# Side-chain substitutions in a nanobody against a putative adenylyltransferase

The target is a putative adenylyltransferase from *Effusibacillus consociatus*.

Target sequence: MSVQNNRQSFLGESLDDVLENCLIGIVGLGGGGSQIVQQLAHIGFKHYVLYDYDEIEDTNLNRLVGATKLDVELRLSKMIIAVRLIRGLVPDAVITKVNRRWQEEPDYLKPCDIIFGCLDGYQNRAELEAYTRRSLIPYIDIGMDVKKVDNEPPRMSGQVMQAFRGFPV

Starting nanobody, numbered sequentially along the chain: QVQLVESGGGLVQPGGRLRLSCAASGFTSSIHFAQWYRQSPGTERELVAAIFFAGSPTDYGDSVKGRFTISRDNAKTTVYLEMNSLKPEDTATYYCSARAGGKFYWGRGTQVTVSS

The predicted pose of the binder on its target:
Amino acid sequence: MSVQNNRQSFLGESLDDVLENCLIGIVGLGGGGSQIVQQLAHIGFKHYVLYDYDEIEDTNLNRLVGATKLDVELRLSKMIIAVRLIRGLVPDAVITKVNRRWQEEPDYLKPCDIIFGCLDGYQNRAELEAYTRRSLIPYIDIGMDVKKVDNEPPRMSGQVMQAFRGFPV
Amino acid sequence: QVQLVESGGGLVQPGGRLRLSCAASGFTSSIHFAQWYRQSPGTERELVAAIFFAGSPTDYGDSVKGRFTISRDNAKTTVYLEMNSLKPEDTATYYCSARAGGKFYWGRGTQVTVSS
Repeated sequence: MSVQNNRQSFLGESLDDVLENCLIGIVGLGGGGSQIVQQLAHIGFKHYVLYDYDEIEDTNLNRLVGATKLDVELRLSKMIIAVRLIRGLVPDAVITKVNRRWQEEPDYLKPCDIIFGCLDGYQNRAELEAYTRRSLIPYIDIGMDVKKVDNEPPRMSGQVMQAFRGFPV
Repeated sequence: QVQLVESGGGLVQPGGRLRLSCAASGFTSSIHFAQWYRQSPGTERELVAAIFFAGSPTDYGDSVKGRFTISRDNAKTTVYLEMNSLKPEDTATYYCSARAGGKFYWGRGTQVTVSS
């Protein structure tokens, strides 16, 4: 339905431009990372740079969005699971897959409009935050305490919306 | 003036091959990655391929995977799309896009027609 006073029509057109042109970096595809990937893809973002080098394990099944028992049996990477999740929602998504630690290949982060940090460990999170601050790239730390939440996923929707509140239109 | 100019399109028979080129000029910032999209009349735009200039990670649309190959030259001024085993369904306008300086730039497209 078109907005008669242009406001929602412009917001829709502006949203479509943001979704089409925003390049999102996601560092870590564990519990927090898989949640953010699902939310961003559900909104319709098209361009992703993903960092993760781990395979899925039995201990991940309850926390990793989109993961299955078969994935564990096949020893699929967390990257493959995240790509499958994105492509299921945004078939024409462009996904740059970096199967290494971000410290080894940080150059893929440079062109990102925003970076979501979904790493475990305080030091890893602090290093990434420092890098993004030096590079003047907007950064959101999703947190790594997902396993402290008893069988409930972390609440990611508010953080995602906050990240894009000041995004140029 | 920043420009992306596609070339190499044309008419080809099913099973044939083409090589598309996307020449970049006028860029003052480094190009970080490039991509090809295509659009047929009456359809949504579809991802064909993408490449990051650092390293070489690539991504492909499901409909072209295994048949198309994206690459770039060492000078980072031209992006290629090698198209093999072409099908009538590959008929479309092919657009090159590149990311530099925090922006996406688009070319005007080149027509590929696969027909007997």

All structures and effects on binding are computed predictions, presumably reasonable but not measured.

## The binder loops facing target D113 and Y108

The first variant carries K103R in CDR3, where the lysine has no stable contact with the target. Predicted binding is essentially unchanged, and the starting design remains the parent. The arginine also finds no partner, which probably explains why exchanging these positive side chains matters so little.

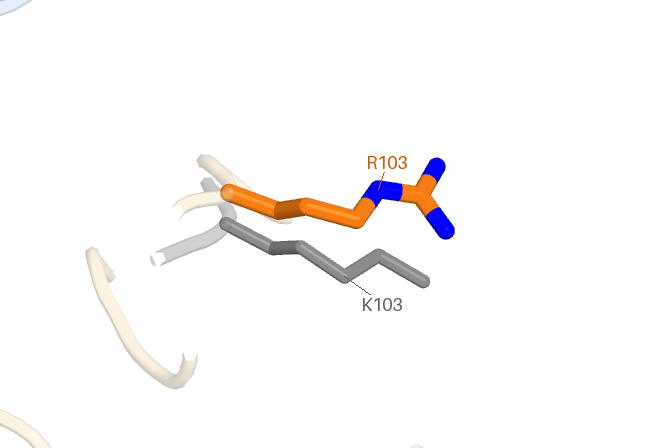
K103R, with no target residue near enough to draw; close-ups show the old side chain in gray, the new one in orange and target residues in blue. These views use one predicted model apiece and draw its polar contacts as dashes; the text follows the consensus of the predictions, so the two can differ.

A54Y and R99K come together. In CDR2, A54 lies against target Y108 and forms a backbone hydrogen bond to it; in CDR3, R99 hydrogen-bonds to the backbone of target N21 and P111 and pairs with D113. The calculation has no clear preference, so neither is kept. Y54 still touches Y108, while binder S56 supplies a backbone bond to it. K99 retains the links to N21 and D113 and meets target L23, suggesting that either basic residue can serve here.

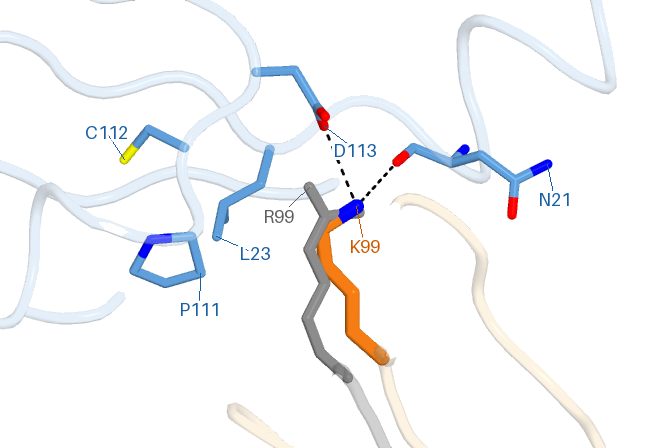
R99K beside target N21, L23, P111 and D113.

A54Y is next combined with Q35S, which replaces a CDR1 glutamine hydrogen-bonded to target H47. The modelled interface is about as good as before, and the parent stands. S35 loses touch with the target, whereas Y54 hydrogen-bonds to target E105 and rests against D107 and Y108. The loss and gain may cancel, or both may be small.

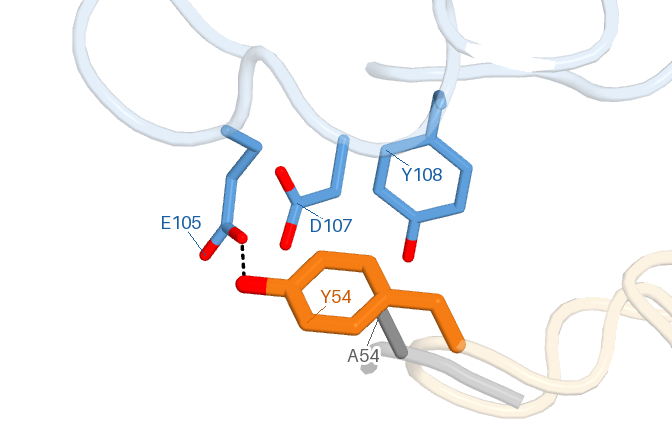
A54Y with target E105, D107 and Y108.

H32S changes a CDR1 histidine lying against target P111, and the accompanying G102R changes a CDR3 glycine that only grazes target D113. This pair is expected to help and becomes the parent. S32 keeps the proline contact, while R102 forms a salt bridge with D113. The new charge pair is a plausible source of the gain, although neither substitution is tested alone.

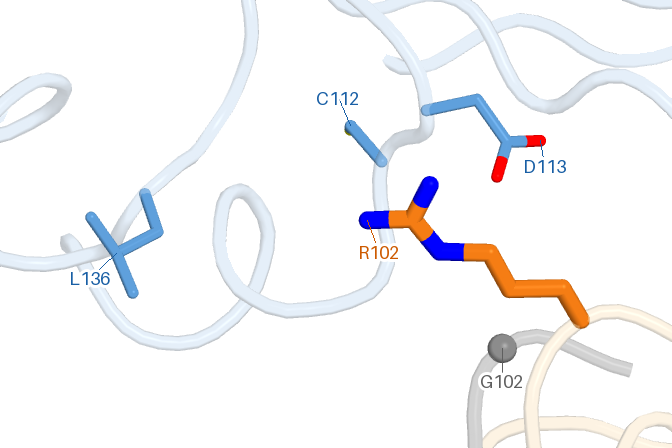
G102R near target C112, D113 and L136.

Within CDR2, A54Y is paired with P57F. Both original residues touch target Y108, and the proline also meets T96. Predicted binding is reduced, and the variant is dropped. Y54 now lies against target D107 and K110, while F57 keeps the proline's partners and adds a backbone bond to Y108. Farther away, binder R45 and D59 lose their salt bridges to target E20 and R87, respectively, so accommodating both rings may shift the whole binder.

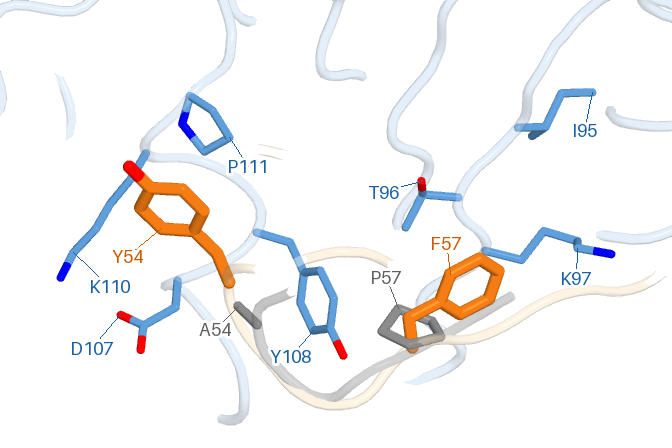
P57F and A54Y among target T96, D107, Y108 and K110.

A broader variant combines A54I, S56D, P57A and R102S. In the parent, A54 and P57 lie against target Y108, S56 only brushes it, and R102 pairs with target D113. The calculation rates the variant level with the parent, which is retained. I54 touches target D107, D56 stays peripheral, A57 keeps Y108 but loses T96, and S102 hydrogen-bonds to D113. New contacts from framework Y37 and R45 to target D92 may offset what is surrendered.

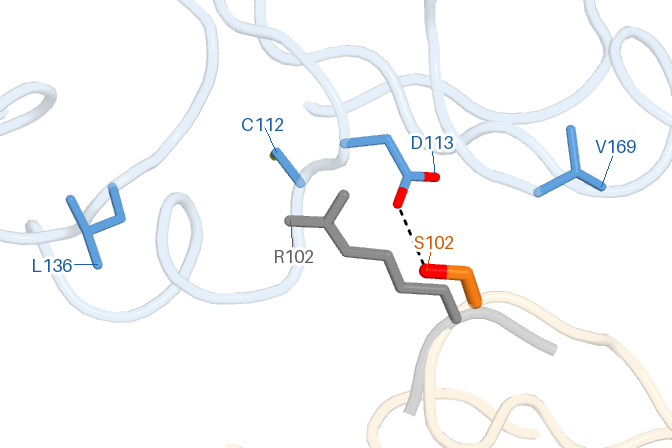
R102S with target C112, D113, L136 and V169.

S32L and R99Y replace the serine beside target P111 and the arginine that links target N21 and D113. The combination is strongly disfavored by the calculation and is discarded. No reliable binding arrangement emerges, so the new contacts are unknown. Losing the positive charge facing D113 is a likely cause, though crowding by the leucine cannot be excluded.

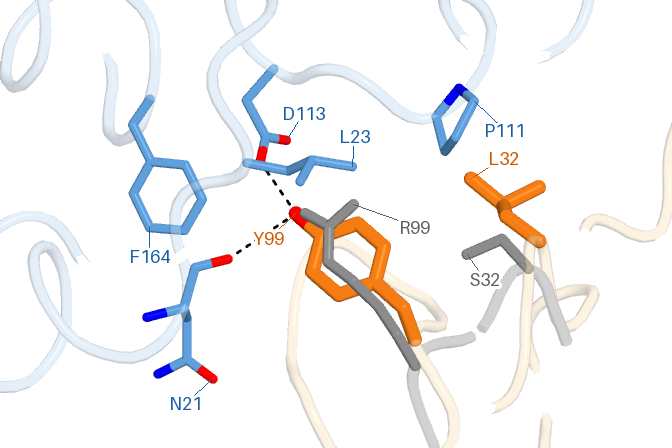
R99Y and S32L, shown with target N21, L23, P111 and D113.

## CDR1 and CDR2 along the target strand at T96

The next variant carries F52M, A54K, S56G and R99K. F52 covers target L23, V49, T96, Y108 and P111; A54 and, marginally, S56 touch Y108; R99 holds target N21 and D113. The modelled interface improves, and all four pass into the new parent. M52 keeps the ring's partners except L23, which K99 now touches while preserving the arginine's polar links. G56 remains peripheral, and K54 approaches target K110, a potentially repulsive pairing. Elsewhere, binder Y37 gains a hydrogen bond to the target D92 backbone, and binder R102 meets target F167. A flexible methionine may let the surfaces settle together, but no single substitution can be credited.

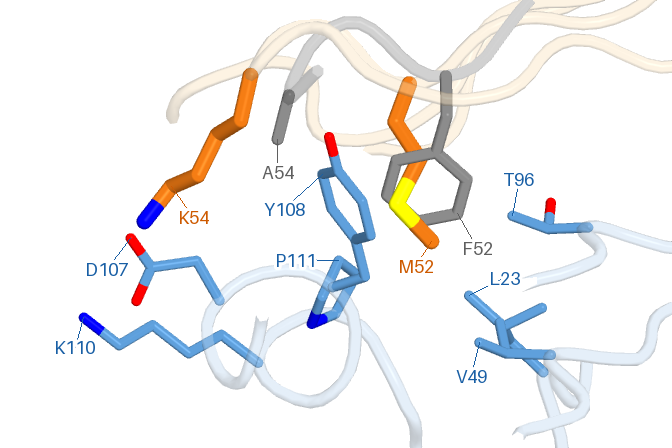
F52M and A54K facing target V49, T96, Y108, K110 and P111.

P57L alone then replaces the proline resting on target T96 and Y108. Predicted binding falls sharply, so proline stays. Leucine reaches the same residues, but binder Q35 loses its hydrogen bond to target H47, and M52 parts from target V49. Proline restricts the backbone, and in this parent that restraint may help position the neighboring side chains.

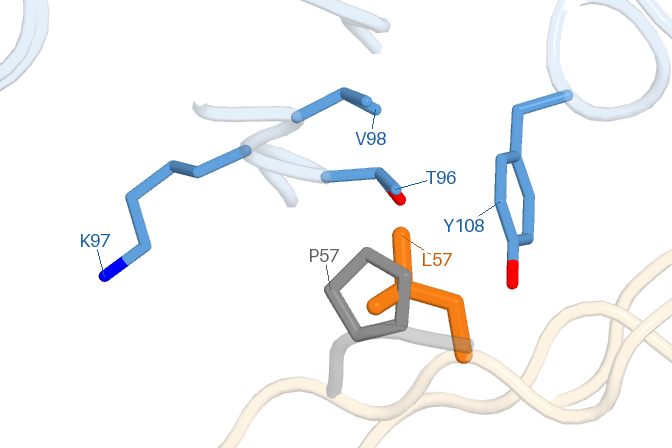
P57L against target T96, K97, V98 and Y108.

G56Y with P57Q alters the same proline and the adjacent glycine, which skims target Y108. The pair is expected to hurt and is not adopted. Y56 adds almost no contact, and Q57 still meets target T96 and Y108. Binder M52 again loses target V49, while R102 trades target F167 for a salt bridge with D113. A change in loop shape is again a possible cause.

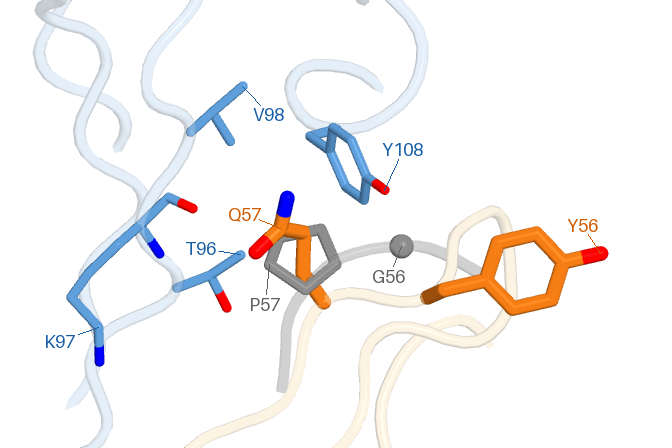
P57Q and G56Y near target T96, K97, V98 and Y108.

In CDR1, F33L replaces a phenylalanine that rests on target V94. The calculation favors it, making this variant the parent. Leucine keeps the V94 contact, while binder F53 gains target D107 and M52 loses target V49. The smaller hydrophobic side chain may allow CDR2 to sit differently. Since the V49 contact disappears here too, its loss alone is unlikely to explain the preceding setbacks.

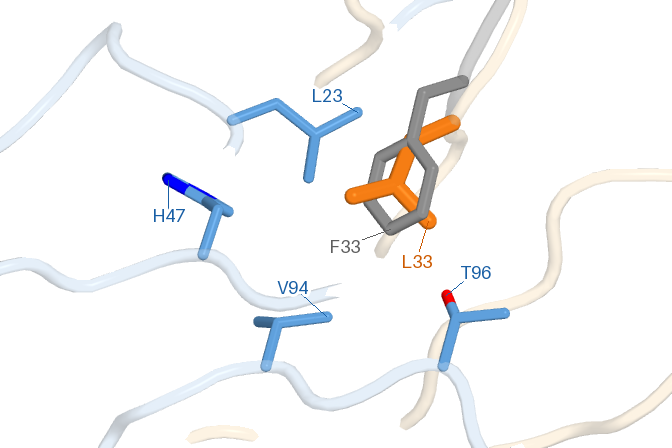
F33L among target L23, H47, V94 and T96.

P57L returns in this new background, where the proline touches target K97 and Y108. This time predicted binding is about unchanged, and the parent keeps P57. L57 contacts target T96, V98 and Y108; binder K54 forms a salt bridge with target D107 as F53 withdraws from D107 and Y108. Only F33L separates the two backgrounds, so the cost of removing proline appears to depend on how the surrounding loops sit.

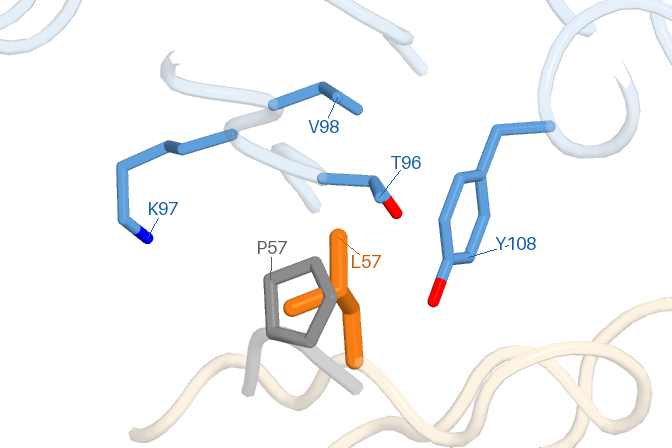
P57L in the L33 background, with target T96, K97, V98 and Y108.

## CDR3 and the end of the target chain

K99I and K103Q remove positive charges from CDR3. K99 bonds to the target N21 backbone, touches L23 and pairs with D113, while K103 now lies against target V169. The variant is expected to hurt greatly and is rejected. It cannot be placed on the target with confidence. Although K103Q may contribute, the parallel with the R99Y variant suggests that position 99 needs a long, positively charged hydrogen-bond donor.

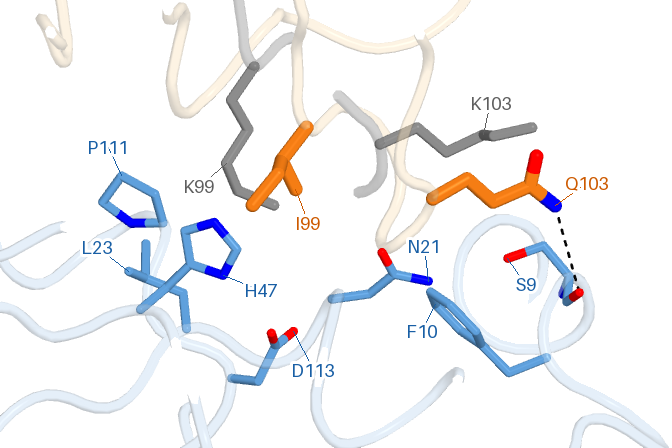
K99I and K103Q, shown with target N21, L23, H47 and D113.

R102K exchanges an arginine that, in this parent, leans on target F167 and P168. The calculation is indifferent, and arginine is retained. Lysine touches the same residues, presumably because its long aliphatic stem offers a similar surface.

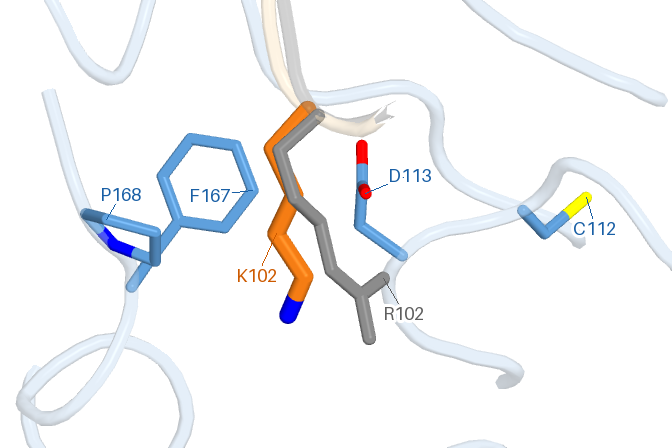
R102K beside target D113, F167 and P168.

R102S shortens that same side chain facing target F167 and P168. Predicted binding again holds steady, leaving the parent in place. Serine makes only glancing contact with target N21 and D113, and binder K99 loses its bond to the N21 backbone. The contacts do not explain why these losses are tolerated, but a charge at 102 appears dispensable in this background.

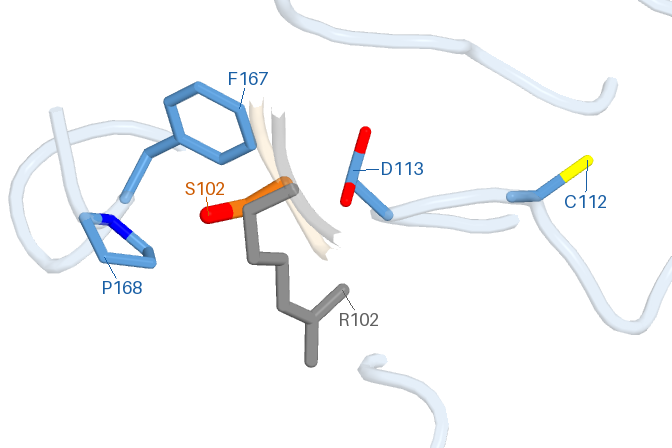
R102S near target C112, D113, F167 and P168.

## Around target K97 and P111

T58A trims a CDR2 threonine that scarcely reaches target K97. It is expected neither to help nor to hurt and is not carried forward. Alanine is similarly marginal. Binder K54 replaces F53 against target D107 and Y108, and A50 replaces L33 against target V94, suggesting nearly equivalent ways of covering this surface.

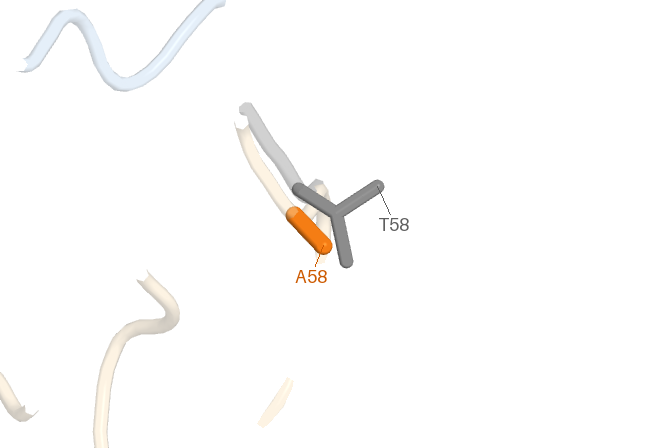
T58A, with no target residue close enough to appear.

S32I and M52H change the serine touching target P111 and the methionine spanning target T96, Y108 and P111. The modelled interface deteriorates, and the parent is kept. I32 still meets P111, but H52 retains only Y108, and binder F53 loses target D107 and Y108. The more polar, less flexible histidine may suit this largely hydrophobic patch poorly, although the branched isoleucine could share responsibility.

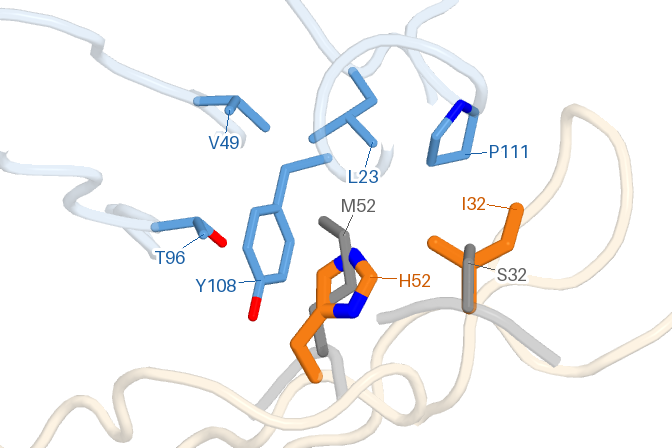
M52H and S32I with target L23, V49, T96, Y108 and P111.

## The interface as a whole

The best design is the parent established by F33L, with predicted binding far better than at the start. It carries H32S, F33L, F52M, A54K, S56G, R99K and G102R.

Final sequence: QVQLVESGGGLVQPGGRLRLSCAASGFTSSISLAQWYRQSPGTERELVAAIMFKGGPTDYGDSVKGRFTISRDNAKTTVYLEMNSLKPEDTATYYCSAKAGRKFYWGRGTQVTVSS

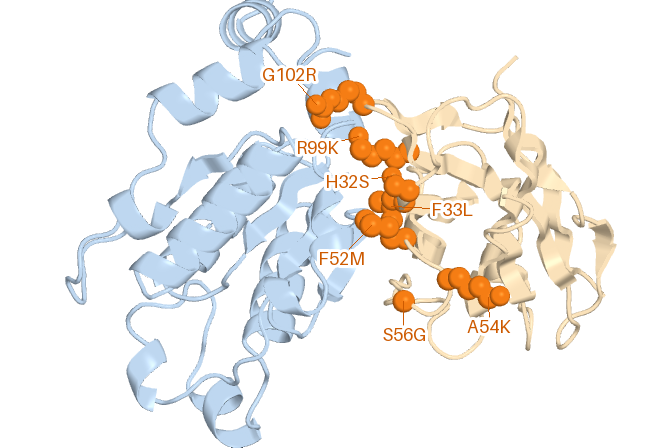
The final complex, with the target in pale blue, the binder in pale orange and side chains that differ from the start as orange spheres.

The predictions favor lysine or arginine at binder position 99, reaching target D113 and the N21 backbone. They also favor moderately sized hydrophobic side chains along the target strand: leucine at 33 against V94, the only improvement isolated by a single substitution, and, less certainly, methionine at 52 against T96, Y108 and P111. Binder F53 and P57 add cover around Y108, with proline the safest choice at 57.

Several contacts are supplied by residues never varied, so their importance is inferred from structure alone. Binder D59 pairs with target R87 and K97, and R45 with target E20 and D92. Framework Y37 and L47 cover target D92 and V94, while binder F104 meets target N21 and H47. By contrast, binder positions 58 and 102 are directly tested and tolerate smaller side chains in the calculation.

The predictions argue most strongly against uncharged replacements at 99, and also caution against bulky aliphatic residues at 32 and histidine at 52, although each appears only in combination. Larger residues at 57 are at best neutral for predicted binding, even when they preserve the local contacts.